Scientist: Which surface does this nanobody cover on its target, a putative HDIG domain-containing protein from Clostridium?

Target: MNNSVFILECKMEGIVNMIYRIKQFLWHIISPFKPIDYIFLRNYLDKEEMDLFCDLRSAEKQHCIRVAKASLQYINNGEFSEAHSSLDKTWFMKVCLLHDIGKRFGSLSIIDKSLLVIISKLFKNSMNKYMNINKVDVYYNHPLKGYECLKELNKYDERLLYIIKNHHNYKIKGDEMLDILIHFDNLN

Starting nanobody: QVQLVESGGGSAQPGGSLRLSCAVSGSISNIIEIGWFRQAPGKQRELVARILSSREYANYADSVKGRFTISRDNGWNTVYLQSNSLKPEDSAVYYCNVQVSIGPPYRFEKYWGQGTQVTVSS

Here is the predicted structure of the unmutated complex.
């Protein structure tokens, strides 16, 4: 009797989980084709920053917007607000929106990523020759390229530049802003 | 659904130590943080310590800095609060709290344990 109810509940959980995964997959596929939320962007980016952001591919734009919106919702939940009391929300939204700005110099398509996998498997020691290709260089080095791009504008504090430079350095611990950015970057 | 069970509470003398545990079960993907809160009689619930999931940033209330340490096991199944140099003012019911990111579009759900009593004799 109880075993029959438990088995049915497990089947229903499996079906719900599969539907959820299908919805997530579809959401990620169609997200790059949704309208860009320029109202949200204008709240946080000035004209120069908007011009840089608009050079990103549509998929990269949507990714950065998702990271920023998710981070904002987390910060605004308020349960740990005393721990966030010094956080400048406008500043952090700029961090989220600009964290992948290095990808404006070229990003790898799915086809390009597939070719890199094939090349690396077939020509293990030849990857160094391909690091000079602009798309490959950007794929591996976009945090540094973003840092250099923003540093040349000479209008950002060293803290913002540090986070953007290091947002793929998963060895760094004890940094709240990196922790939050990395969490939502990995989910989006 | 996420379920939380606190343990390790009890009585201690001033200067003593207790190790609180929070066992986390259920759907635990996308945990963003786990925190310890406490509530003394007639007082508001207050944050004691929290730990973020991605890079383990930890933050403490001023009243417990240097005395309490939050930590976790691999996989986030259990979160600990090592409470050293206990004082009578640390007496409270201690609650574990978990925040989970659900999405997209993202929303946040919070889960609370039933609490464990800590009593430090005066």
């Amino acid at each position: 009797m109880n075993n029959s109810v438990f088995i049915l509940e497990c089947k229903m959980e499996g079906i719900v989980n599969m539907i959820y995964r299908i919805k997530q997959f579809l959401w990620h596929i169609i997200s790059p084709f949704k309208p860009i939320d320029y109202i949200f962007l204008r709240n946080y980016l000035d004209k120069e920053e908007m011009d840089l952001f608009c050079d990103l591919r549509s998929a990269e734009k949507q990714h950065c917007i998702r990271v920023a919106k998710a981070s904002l919702q987390y910060i605004n939940n308020g349960e740990f607000s005393e721990a966030h009391s010094s956080l400048d929300k406008t500043w952090f939204m700029k961090v989220c929106l600009l964290h992948d700005i290095g990808k404006r110099f070229g990003s790898l398509s799915i086809i390009d990523k597939s070719l890199l996998v094939i090349i690396s498997k077939l020509f293990k020691n030849s990857m160094n020759k391909y690091m000079n290709i602009n798309k490959v260089d950007v794929y591996y080095n976009h945090p540094l390229k973003g840092y250099e791009c923003l540093k040349e504008l000479n209008k950002y504090d060293e803290r913002l530049l540090y986070i953007i430079k290091n947002h793929h350095n998963y060895k760094i611990k004890g940094d709240e802003m990196l922790d939050i950015l990395i969490h939502f970057d990995n989910l989006n | 659904q996420v379920q939380l069970v606190e343990s390790g509470g009890g009585s201690a003398q001033p200067g003593g130590s207790l190790r609180l545990s929070c066992a986390v079960s259920g759907s635990i993907s996308n945990i963003i943080e786990i925190g310890w809160f406490r509530q003394a009689p007639g007082k508001q619930r207050e944050l004691v310590a929290r730990i973020l999931s991605s890079r383990e940033y930890a933050n403490y209330a001023d009243s417990v800095k240097g005395r309490f340490t939050i930590s976790r096991d691999n996989g986030w199944n259990t979160v600990y609060l090592q409470s050293n140099s206990l004082k009578p003012e640390d007496s409270a019911v201690y609650y574990c709290n978990v925040q989970v990111s659900i999405g997209p579009p993202y929303r946040f759900e919070k889960y609370w344990g039933q609490g464990t009593q800590v009593t430090v004799s005066s």

Colleague: Mostly two helical stretches and their neighbouring loops, around the target's Tyr74 and from Glu176 to Leu187. The binder's CDR2 faces acidic Glu176 and Asp179, while CDR1 and CDR3 cover the aromatic Tyr74, His183 and Phe184. Numbering is sequential along each chain, not by an antibody scheme. All structures are models, and every binding effect is computed from them, not measured.

Scientist: What does S53V in CDR2 do?

Colleague: It is predicted to weaken binding, and no reliable pose emerges. The binder's Ser53 only grazes the target's Asp179 and His183, so contacts explain little. Branched valine may suit the loop poorly.

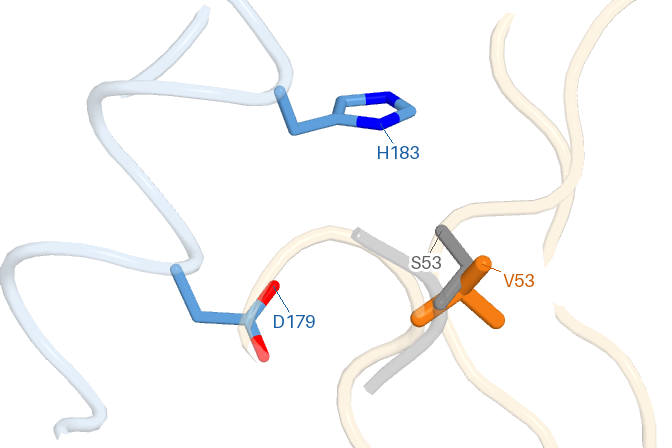
S53V near the target's Asp179 and His183, with the old side chain gray, the new one orange and target residues blue. These views use one predicted model apiece and draw its polar contacts as dashes; the discussion ignores those that don't recur across predictions.

Scientist: And E56D, in the same loop?

Colleague: The prediction is weaker binding. The binder's Glu56 forms a salt bridge with the target's Lys173 and a backbone hydrogen bond to Asp179. Aspartate holds neither, perhaps because it is shorter. The pose also shifts, pulling the binder's Ile32 off the target's Tyr74 and Phe184.

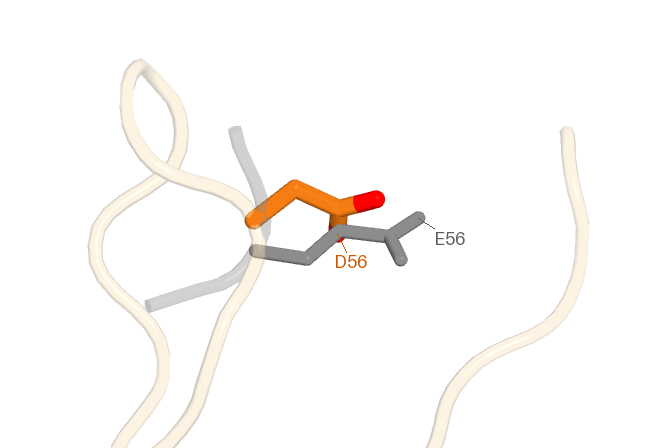
E56D in the binder's CDR2.

Scientist: How about R55Y+Y106H?

Colleague: That pair is predicted to weaken binding greatly, leaving no dependable pose. In the starting design, CDR2's Arg55 hydrogen-bonds to the backbone of the target's Tyr170, and CDR3's Tyr106 rests against its Ala70, Leu187 and Asn188. Two anchors change at once, so neither can be singled out.

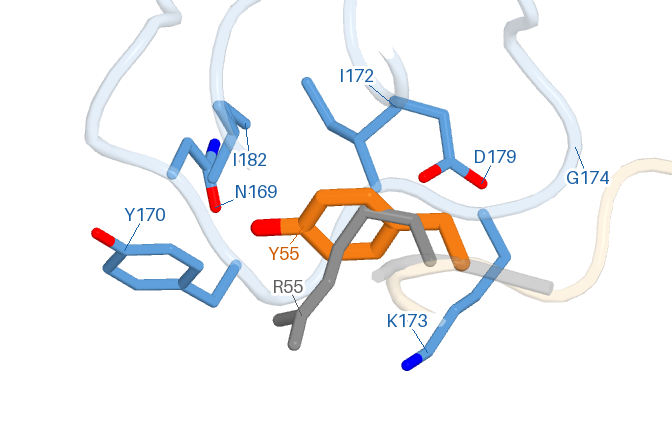
R55Y beside the target's Tyr170, Lys173 and Asp179.

Scientist: What happens with I31T+G103N?

Colleague: Predicted binding falls sharply, and the model cannot settle on a pose. CDR1's Ile31 only brushes the target's His183, and CDR3's Gly103 has no lasting contact. The cause may be loop shape, which the contacts don't reveal.

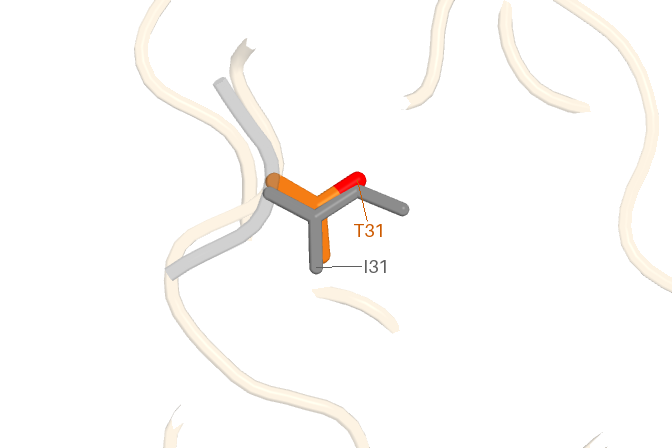
I31T in the binder's CDR1.

Scientist: And Y106W by itself?

Colleague: It is predicted to strengthen binding, and becomes the current lead. Tryptophan keeps the target's Ala70 and Leu187, adds Gln73 and Phe184, and hydrogen-bonds to Gln73 through its backbone. It gives up Asn188 and the bond to Leu187's backbone. The larger ring plausibly covers this mostly nonpolar patch better.

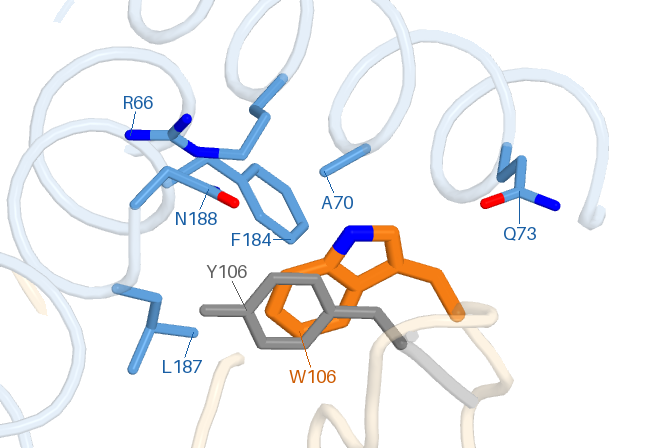
Y106W among the target's Ala70, Gln73, Phe184 and Leu187.

Scientist: With Trp106 in place, what about S29T+Y57H?

Colleague: Much weaker binding is predicted, without a trustworthy pose. CDR1's Ser29 hardly reaches the target's Val16, whereas CDR2's Tyr57 lies along its Gly174, Asp175 and Glu176. Shrinking that ring is the likelier cause, though the design doesn't separate the two.

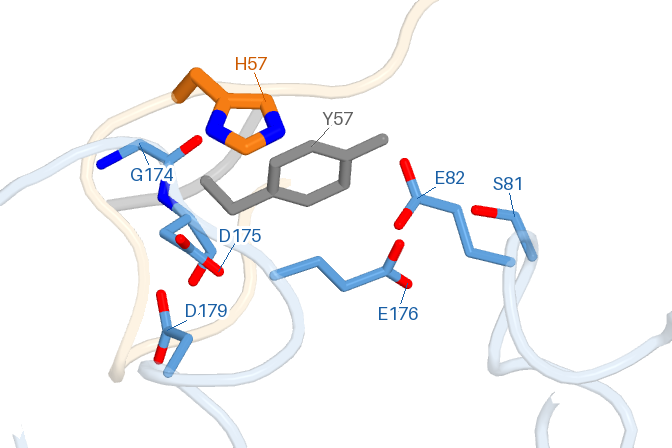
Y57H near the target's Gly174, Asp175 and Glu176.

Scientist: What about S29Y+I31L, both in CDR1?

Colleague: They are predicted to weaken binding severely, again with no convincing pose. The original residues only skim the target's Val16 and His183, so the contacts leave this unexplained.

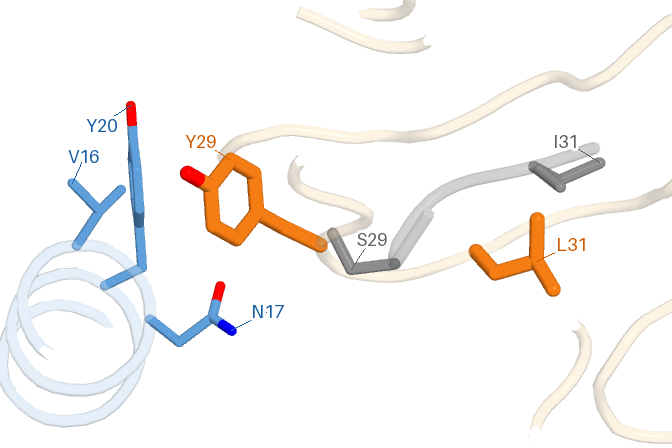
S29Y+I31L near the target's Val16, Asn17 and Tyr20.

Scientist: How does E56G+S101T compare?

Colleague: Predicted binding is essentially unchanged, so the current lead stays. Gly56 loses the salt bridge to the target's Lys173 but keeps the backbone bond to Asp179. In CDR3, Thr101 preserves serine's hydrogen bond to the target's His183 and adds contact with Leu187. The effects may offset each other, or the bridge may be dispensable. If so, aspartate's problem at 56 may have been the shifted pose more than the missing bridge.

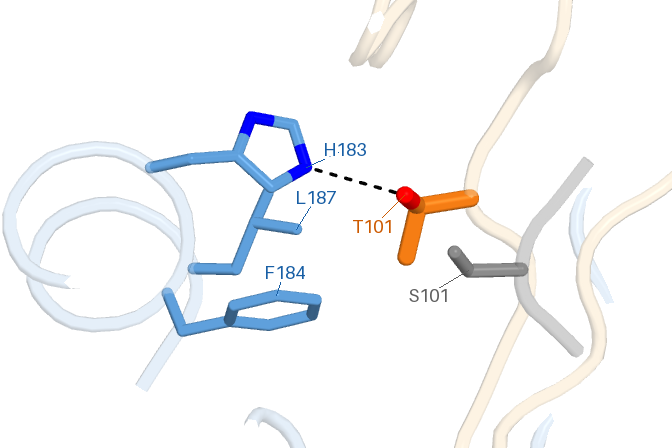
S101T beside the target's His183, Phe184 and Leu187.

Scientist: And Q99H+F108V, both in CDR3?

Colleague: Together they are predicted to strengthen binding, and both join Trp106 in the current lead. His99 sits against the target's Tyr74, which glutamine only grazed in the previous lead. Val108 retains phenylalanine's contacts with Tyr74 and Phe184, and trades packing on Gln73 for a backbone hydrogen bond. The binder's Trp106 also gains a bond to the backbone of the target's Leu187. The smaller valine may let the loop seat better, but neither mutation is isolated.

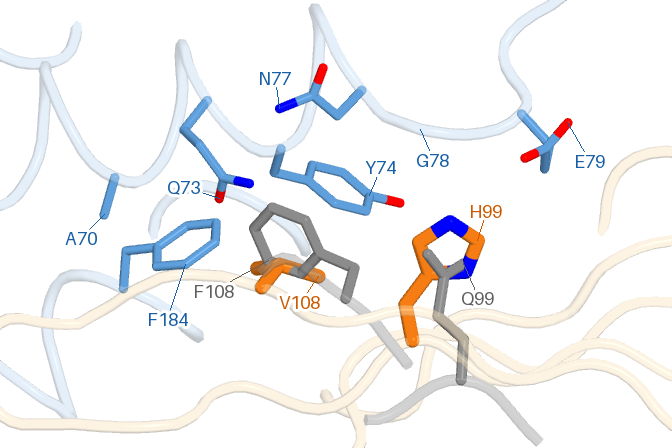
Q99H+F108V around the target's Gln73, Tyr74 and Phe184.

Scientist: What does H99Q+R107D do to that design?

Colleague: It is predicted to weaken binding heavily, and the pose becomes uncertain. It removes the histidine ring lying on the target's Tyr74 and reverses the charge of the binder's Arg107, which just brushes Gln73. Earlier leads tolerated Gln99, so I suspect the aspartate, although those leads also had Phe108.

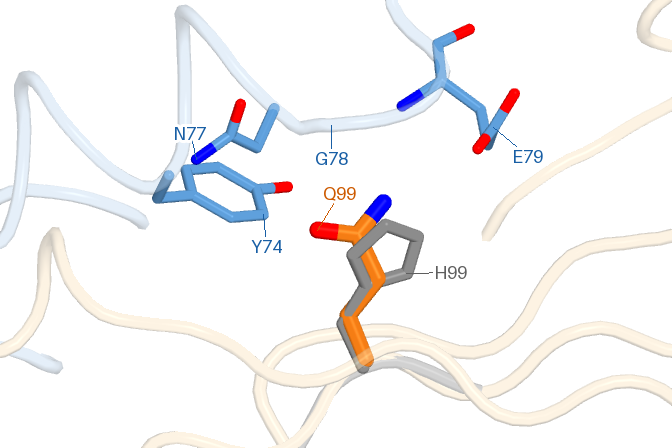
H99Q near the target's Tyr74, Asn77 and Glu79.

Scientist: Back in CDR2, what about R50Y?

Colleague: A large loss of binding is predicted. Tyrosine still touches the target's Phe80 and adds Ala83, but arginine's salt bridge with Glu176 becomes a neutral hydrogen bond. That suggests this acidic spot needs a positive partner more than extra packing.

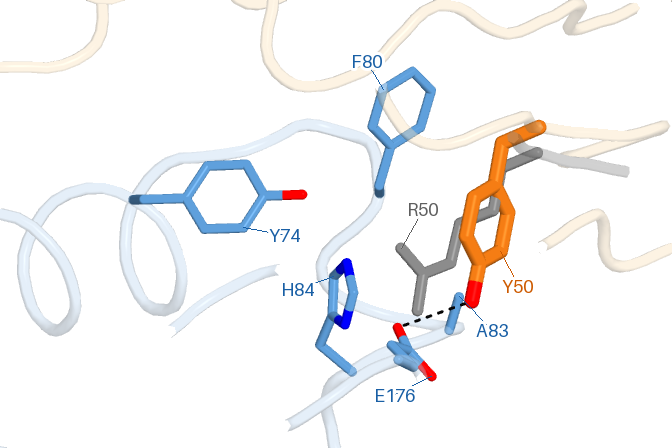
R50Y near the target's Phe80, Ala83 and Glu176.

Scientist: And S101V?

Colleague: Binding is predicted to weaken drastically, with no credible pose. The binder's Ser101 hydrogen-bonds to the target's His183. Threonine kept that bond in an earlier design, and valine is almost the same shape without the hydroxyl, so the hydroxyl is probably what matters.

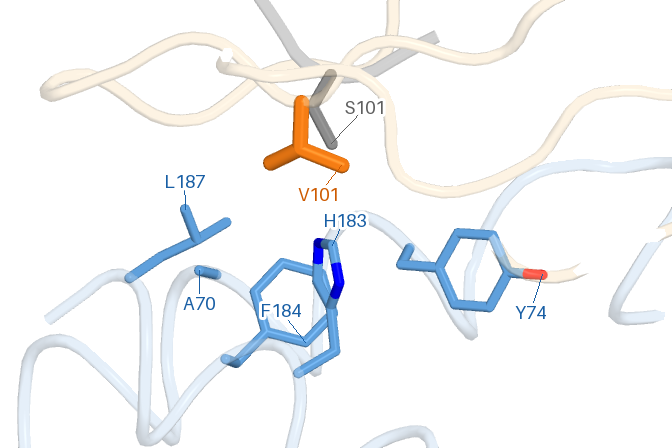
S101V beside the target's His183 and Phe184.

Scientist: How does Y57K+R107T fare?

Colleague: It is predicted to weaken binding. Thr107 skims the target's Gln73 just as arginine did. Lys57, however, loses tyrosine's contacts with the target's Gly174 through Glu176 and the backbone bond to Asp179, and other CDR2 contacts slip too. Even beside acidic residues, a flexible positive chain seems a poor substitute for a broad ring.

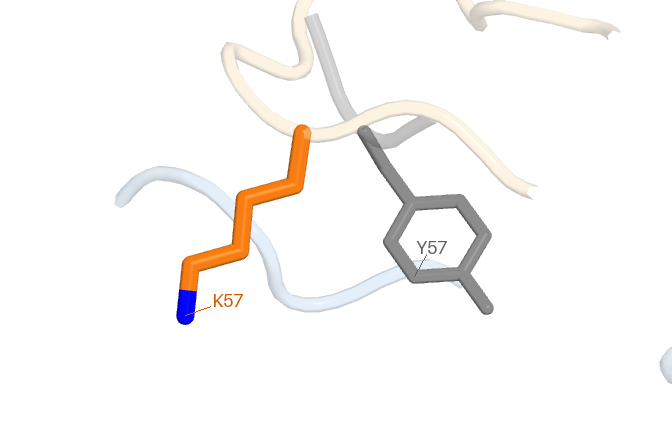
Y57K in the binder's CDR2.

Scientist: What about R55Y+P104W?

Colleague: The models predict weaker binding. Tyr55 touches more of the target, adding Asn169, Ile172 and Ile182, but loses arginine's hydrogen bond to the Tyr170 backbone. In CDR3, Trp104 adds the target's Gln24 to proline's contacts with Lys23 and Trp27. Losing that bond or proline's rigidity could outweigh the added contact.

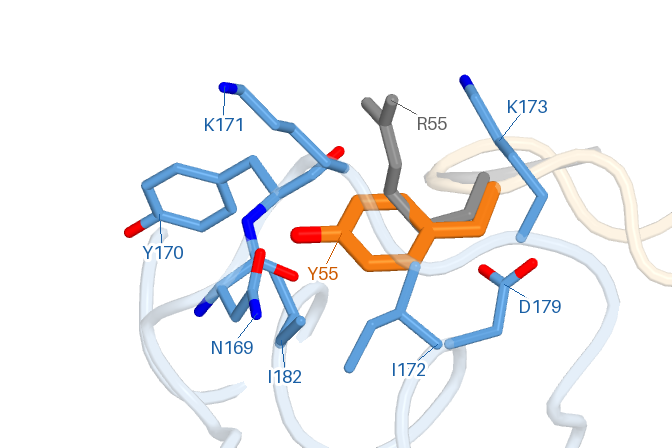
R55Y beside the target's Tyr170, Ile172 and Asp179.

Scientist: And E33S+S54T?

Colleague: Predicted binding drops steeply, and no pose is well supported. CDR1's Glu33 hydrogen-bonds to the target's Tyr74, and CDR2's Ser54 to the backbone of its Asp179. Serine may be too short for the first bond, or threonine's methyl may disturb the second.

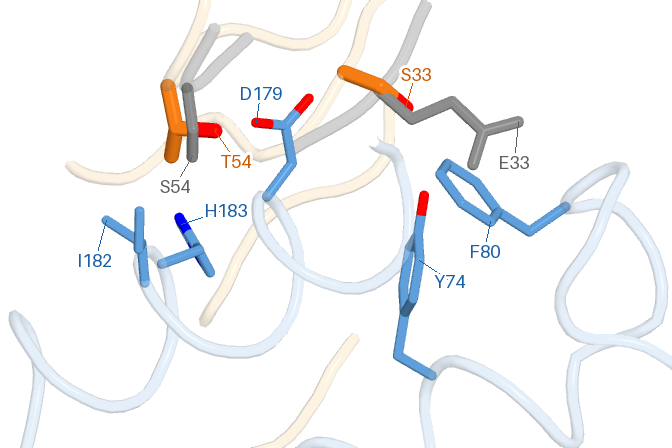
E33S+S54T near the target's Tyr74 and Asp179.

Scientist: What does S54R+R55G do?

Colleague: This pair is predicted to strengthen binding, and becomes the current lead. The arginine effectively moves one position. From 54 it still bonds to the backbone of the target's Tyr170, and it also bonds to Ile172's backbone, contacts Ile182 and forms a salt bridge with Asp179, replacing serine's backbone contact there. Gly55 keeps the main-chain bond to Asp179 and adds one to Gly174. Glycine may make room for the arginine, but the credit belongs to the pair.

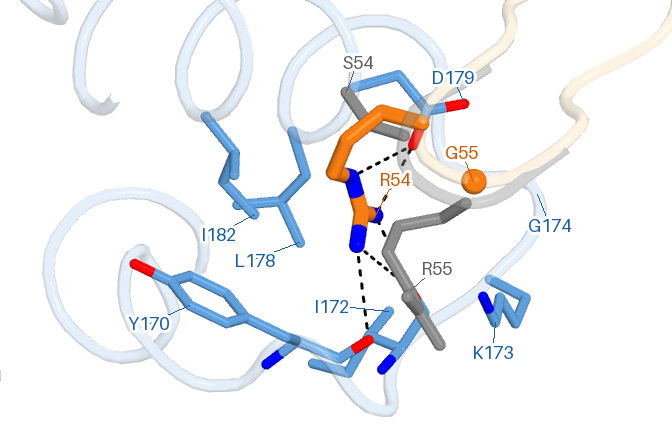
S54R+R55G among the target's Tyr170, Ile172, Gly174 and Asp179.

Scientist: Which design is best overall?

Colleague: That one, carrying S54R+R55G+Q99H+Y106W+F108V. It is predicted to bind far more strongly than the starting nanobody, and its interface is modelled with confidence.

Final nanobody: QVQLVESGGGSAQPGGSLRLSCAVSGSISNIIEIGWFRQAPGKQRELVARILSRGEYANYADSVKGRFTISRDNGWNTVYLQSNSLKPEDSAVYYCNVHVSIGPPWRVEKYWGQGTQVTVSS

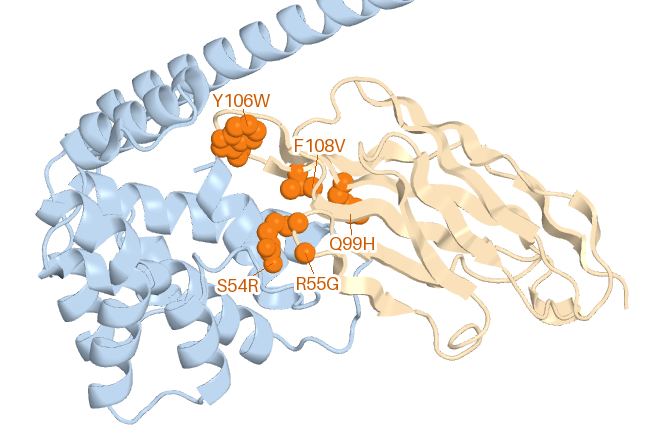
The final complex, with the target pale blue, the binder pale orange and side chains that differ from the start as orange spheres.

Scientist: So what does this target want from a binder?

Colleague: In CDR2, the predictions favor arginines at 50 and 54, facing the target's Glu176 and Asp179. They also favor Gly55 alongside Arg54, and Tyr57 lying along the target's Gly174 through Glu176.

Around the target's Tyr74, His183 and Phe184, they favor nonpolar Ile32, His99 paired with compact Val108, and hydrogen bonds from Glu33 and a small hydroxyl side chain at 101. Position 106 suits a large aromatic, and in the final model the tryptophan there spans the target's Tyr20, Trp27, Leu187 and Asn188.

They argue against losing the charge at 50 or the hydroxyl at 101, and against valine at 53 or aspartate at 56. Designs that replace Tyr57 or alter the lightly contacting positions 29 and 31 also have weaker predicted binding, though those mutations only appear in pairs. Avoid adding bulk just to touch more of the target, especially at the cost of a salt bridge or hydrogen bond.